# Side-chain changes in a nanobody against a PLAT domain-containing protein

The target is a PLAT domain-containing protein from Pseudomonadota.

Target sequence: MHKQNKTNVFATSLLALMVLNTADADEVQILAADVENSGGNRWSVNVTLQHDDTGWDHYADNWRVVDGEGSTLGERVLLHPHVDEQPFTRGLGGVVVPEGMTMVYIEAHDSVHGWTPKRLDVDLSKATGGRLRVEAE

Starting nanobody, numbered sequentially along the chain: QVQLVESGGGVVQPGRSLRLSCAASGFTVGSAYMGWYRQAPGKQRELVAYIYEGSGMTRYADSVKGRFTISRDNSKNTMYLQMNSLKPEDTAVYYCARDTVGDDPSSYWGQGTQVTVSS

All structures and binding outcomes here are computed predictions, untested by experiment.

Trial 1. R98F+S107E alters two residues in the binder's CDR3: R98 grazes target L79, and S107 grazes target R76, L79 and G91. The variant is predicted to bind less well than the starting design. No reliable pose emerges, so contacts cannot explain the loss, and neither change can be blamed alone.

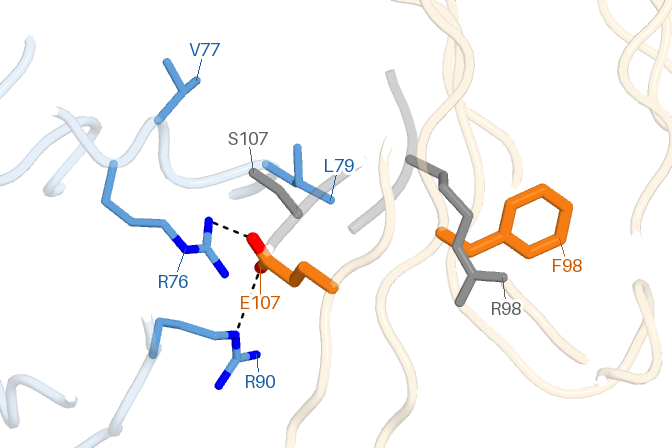
R98F+S107E, with old side chains in gray, new ones in orange, and target R76, V77, L79 and R90 in blue. Each close-up shows one of several predicted models, with close polar atoms joined by dashes; the text goes by what most predictions agree on, which may be fewer bonds.

Trial 2. D99E lengthens a CDR3 acid that forms salt bridges with target R76 and R90 and rests against target L79. Modelling suggests essentially unchanged binding, and the starting design stays. E99 keeps these contacts and adds a hydrogen bond to target H80. Binder Y37 and R45 gain contact with target V77, but binder P105 loses its backbone hydrogen bonds, so gains and losses may cancel.

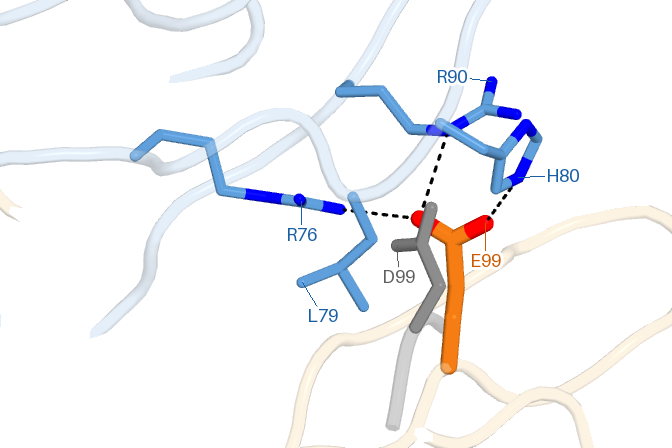
D99E with target R76, L79, H80 and R90.

Trial 3. D99G removes the same side chain from its place beside the two target arginines. The change is a predicted loss for binding. The variant cannot be placed on the target with confidence, though the missing negative charge is a plausible cause.

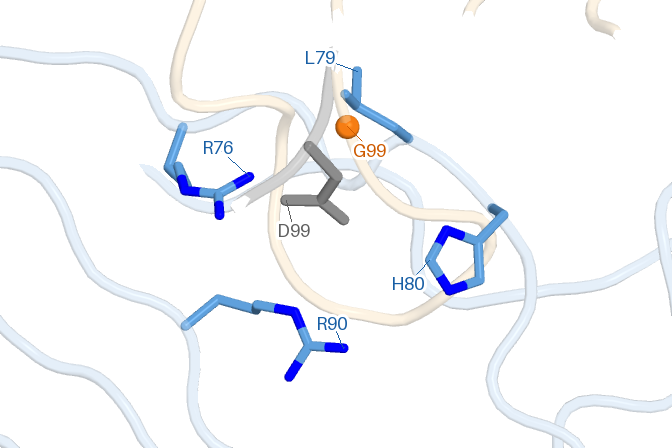
D99G laid onto the earlier pose, with target R76, L79, H80 and R90.

Trial 4. D99S exchanges the salt-bridging carboxylate for a small hydroxyl. This variant is expected to bind more weakly than the starting design. Its pose is also uncertain, but a short, neutral polar group appears to be no substitute for the acid.

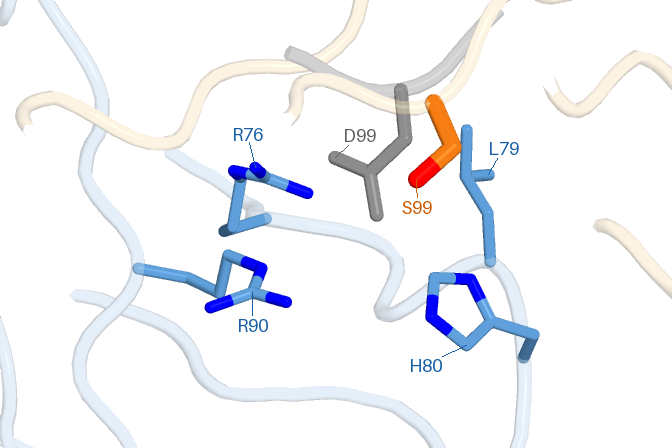
D99S laid onto the earlier pose, with target R76, L79, H80 and R90.

Trial 5. T100S+P105L alters two CDR3 positions. T100 only brushes target R90, while P105 lies against target G91 and hydrogen-bonds through its backbone to target R76 and G91. Calculation suggests far better binding, and the pair is carried forward. S100 hydrogen-bonds to and packs against target R90, L105 keeps the backbone bonds while covering target T89 and R90, and binder S107 settles against target R76. A closer fit along this target strand probably accounts for the gain, although the separate contributions are unknown.

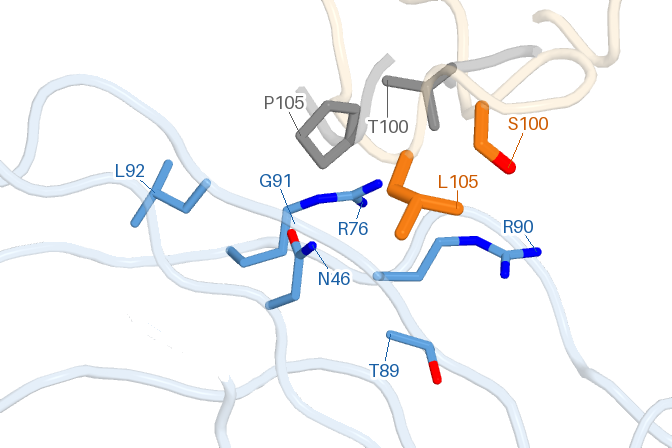
T100S+P105L with target N46, R76, T89, R90, G91 and L92.

Trial 6. S106R puts a long, positive side chain at a CDR3 position in light contact with target R76 and G91. It is a predicted gain for binding and joins the best design so far. R106 merely skims those residues and target G93, while binder Y33 loses its packing against target H80 and binder D99 its salt bridge to target R76. These contacts do not explain the improvement.

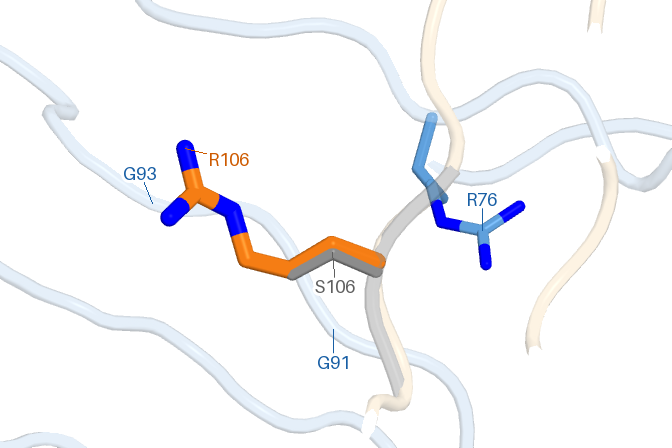
S106R with target R76, G91 and G93.

Trial 7. R106N replaces that loosely contacting arginine with a shorter, neutral amide. The variant is predicted to bind about equally well, so R106 stays. N106 hydrogen-bonds to the backbone of target L92, which may make up for whatever arginine supplies. A positive charge seems unnecessary here.

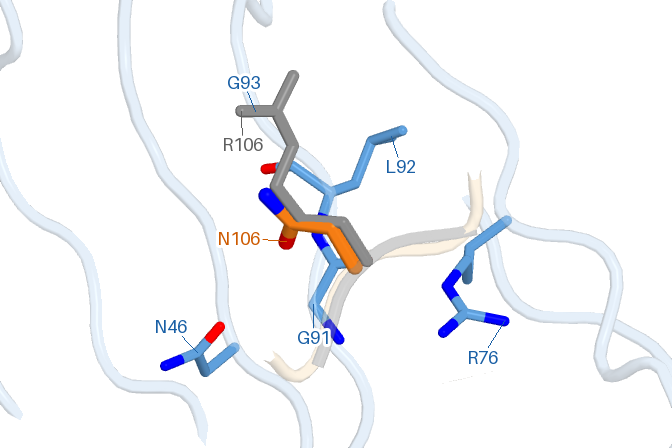
R106N with target N46, R76, G91, L92 and G93.

Trial 8. D99N neutralizes the binder's aspartate, which now rests on target L79 and hydrogen-bonds to target H80. Modelling points to poorer binding than the best design so far. N99 keeps both contacts and adds a hydrogen bond to target R76, and binder Y33 again meets target H80. Since the shape hardly alters, the likely cost is lost attraction to the nearby target arginines.

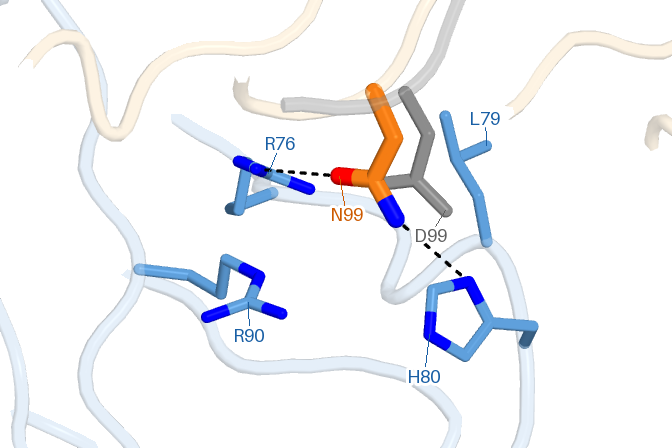
D99N with target R76, L79, H80 and R90.

Trial 9. Y50L+L105Q alters two loops. Y50, in CDR2, lies against target W56, L79 and H80 and hydrogen-bonds to the last, while L105 covers target T89 and R90. The pair is a large predicted loss for binding. Q105 preserves the leucine's contacts, but L50 reaches only target W56. Binder R59 also loses its salt bridge to target D57, and binder W109 its contact with target L79. Suspicion falls on the missing aromatic ring, though this trial does not isolate it.

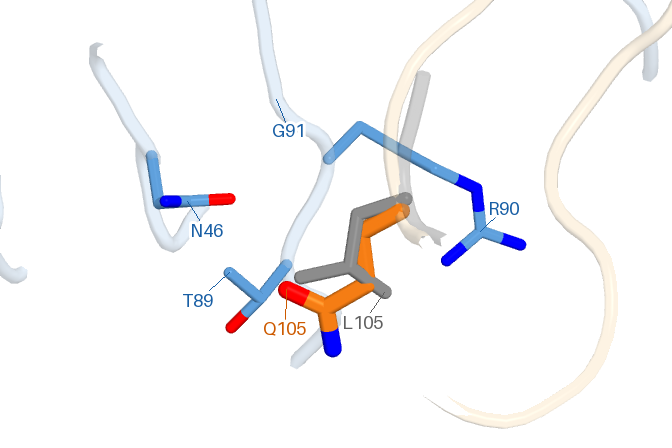
L105Q with target N46, T89, R90 and G91.

Trial 10. D99A trims the acid that touches target L79 and H80 to a methyl group. The variant is predicted to bind far worse than the best design so far. A99 still meets target L79, but the pose shifts, the hydrogen bonds from binder positions 50 and 99 to target H80 disappear, and binder R59 loses its bridge to target D57. The carboxylate may help to position the wider interface.

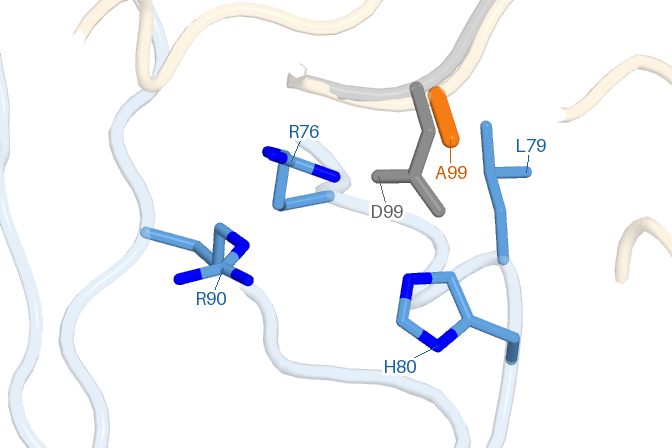
D99A with target R76, L79, H80 and R90.

Trial 11. Y33G removes a CDR1 ring that has no steady target contact in the best design so far. Calculation indicates far better binding, and the change is kept. G33 makes no steady contact either, and binder Y50 loses its hydrogen bond to target H80. The contacts leave the gain unexplained; less crowding or a freer backbone is one possibility.

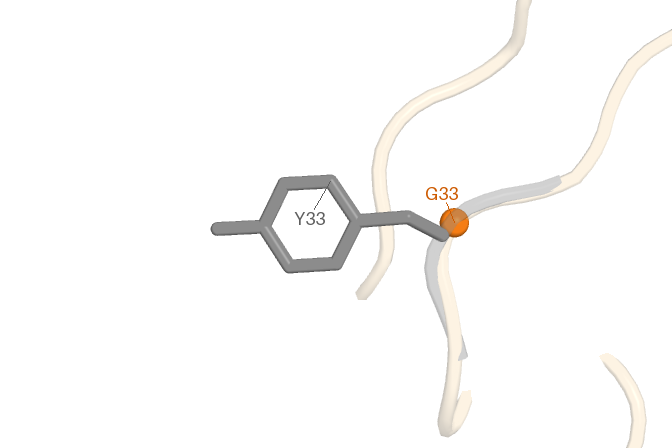
Y33G, with no target residue close enough to be drawn.

Trial 12. R59K exchanges one positive residue for another in CDR2, where arginine leans on target W56 and forms a salt bridge with target D57. The change is about neutral for predicted binding, and R59 stays. K59 keeps the packing without the bridge, which suggests that this ion pair contributes little.

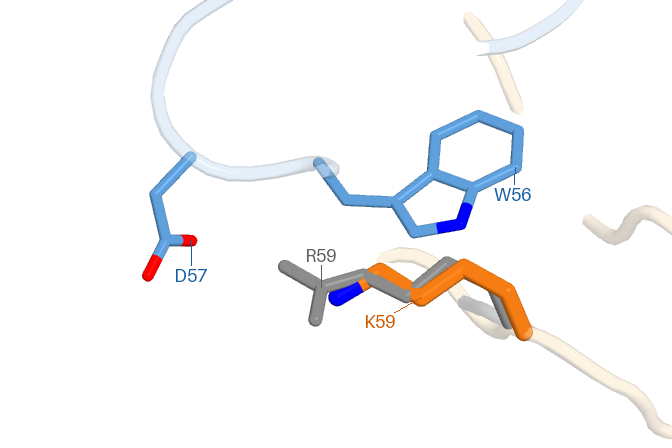
R59K with target W56 and D57.

Trial 13. R106T shortens the CDR3 arginine, which now hydrogen-bonds to target S44. The variant is expected to bind about as well as the best design so far and is not adopted. T106 trades that bond for packing against target G91. As with asparagine, one modest contact seems able to stand in for another.

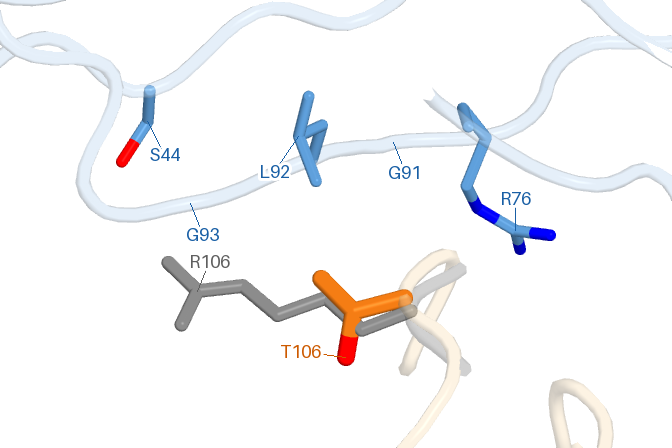
R106T with target S44, R76, G91, L92 and G93.

Trial 14. R98N replaces a CDR3 arginine that scarcely reaches target L79. Modelling suggests weaker binding, so R98 stays. N98 is similarly peripheral, but binder S100 loses its hold on target R90, even as binder D99 gains a salt bridge to it and binder R106 meets target G91 and L92. R98 may therefore act indirectly, by supporting the shape of its loop.

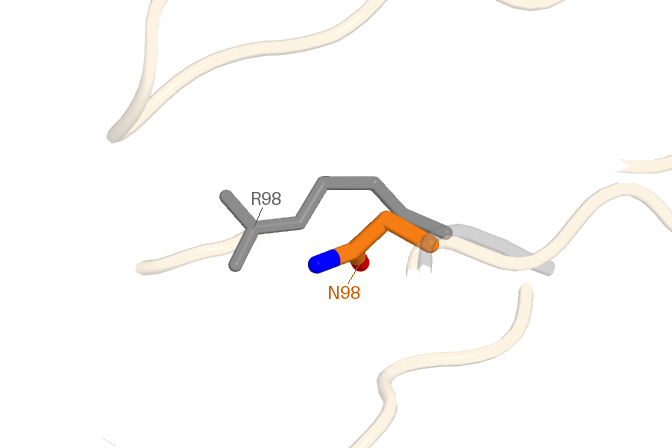
R98N, with no target residue near enough to be shown.

Trial 15. Y50V+L105Y shrinks the binder residue lying against target W56, L79 and H80 and enlarges the one over target T89 and R90. It is a large computed loss against the best design so far. Y105 retains the leucine's contacts and adds target N46, whereas V50 touches only target W56. New contacts elsewhere, including salt bridges from binder D99 to target R76 and R90, apparently cannot compensate. Position 50 is again the likelier cause.

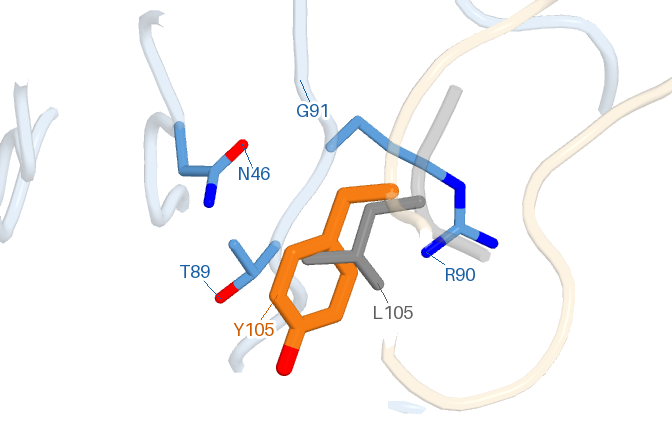
L105Y with target N46, T89, R90 and G91.

Trial 16. A97D+L105T places an acid where binder A97 lightly touches target L79, and shortens the leucine covering target T89 and R90. The variant is predicted to bind far more weakly than the best design so far. It has no dependable pose. A charge beside the hydrophobic target L79 could be costly, but the threonine may also contribute.

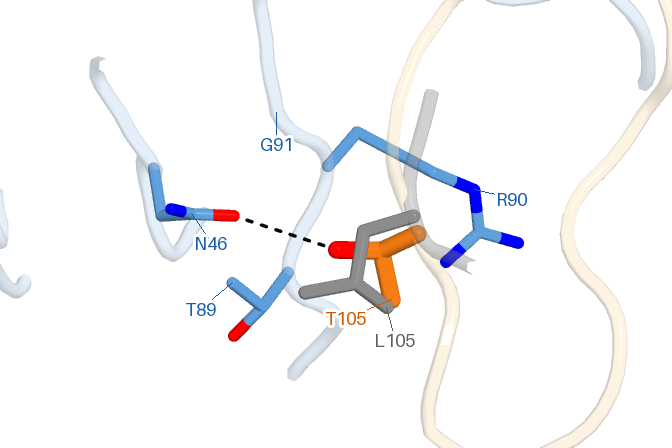
L105T with target N46, T89, R90 and G91.

Trial 17. Y50L, on its own, replaces the ring that contacts target W56, L79 and H80. Calculation points to far poorer binding, so Y50 stays. L50 reaches target W56 and H80 but misses L79, and binder Y52 loses its hydrogen bond and packing with target W56. The broad ring probably spans this patch as smaller aliphatic groups cannot, which fits both paired trials at this position.

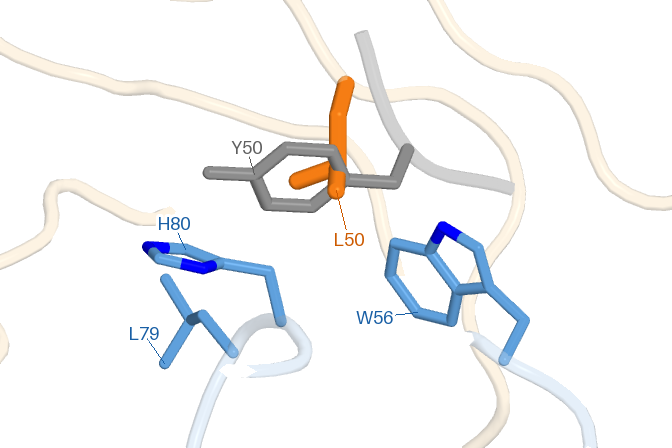
Y50L with target W56, L79 and H80.

Trial 18. A97M enlarges the binder's alanine at the edge of target L79 without adding charge. It is a large predicted loss for binding, and A97 stays. No trustworthy pose is available, but the result, taken with the variant containing A97D, suggests there is little room here.

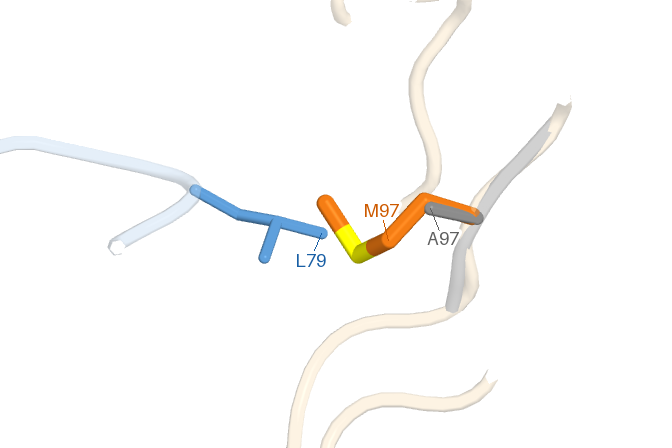
A97M laid onto the earlier pose, with target L79.

The best design overall carries Y33G+T100S+P105L+S106R. It has a confidently modelled interface and is predicted to bind far better than the starting design.

Final sequence: QVQLVESGGGVVQPGRSLRLSCAASGFTVGSAGMGWYRQAPGKQRELVAYIYEGSGMTRYADSVKGRFTISRDNSKNTMYLQMNSLKPEDTAVYYCARDSVGDDLRSYWGQGTQVTVSS

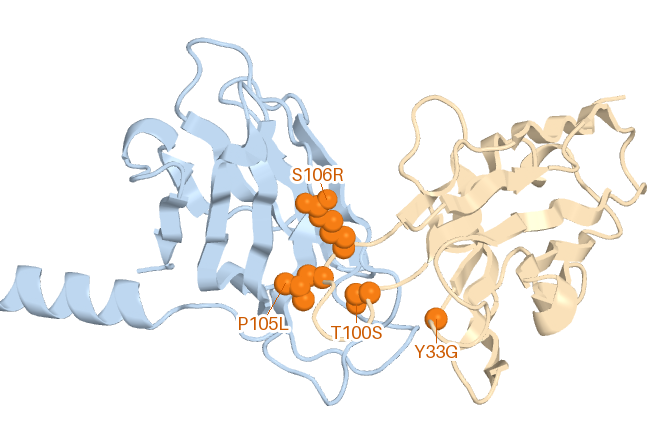
The whole final complex, with the target in pale blue, the binder in pale orange, and side chains that differ from the start as orange spheres.

The predictions favor a binder that covers two patches of this target. The first, around target W56, L79 and H80, calls for the broad ring of binder Y50. Binder L47, Y52 and R59 also surround target W56, while the framework residues Y37 and W109 meet target L79 and V77, respectively.

The second patch comprises target R76 and the strand from T89 to G91. Here the models favor an acid at binder position 99, either aspartate or glutamate, together with the pair S100 and L105. The serine engages target R90, and the leucine lies over the strand while its backbone hydrogen-bonds to target R76 and G91.

Elsewhere on the binder, the predictions prefer glycine to tyrosine at 33, a small alanine at 97 and arginine at 98, although these make little direct contact. Position 59 accepts arginine or lysine, and 106 accepts arginine, asparagine or threonine. The changes to avoid, on these predictions, are a neutral residue at 99, a smaller aliphatic group at 50, added bulk at 97 and loss of the arginine at 98.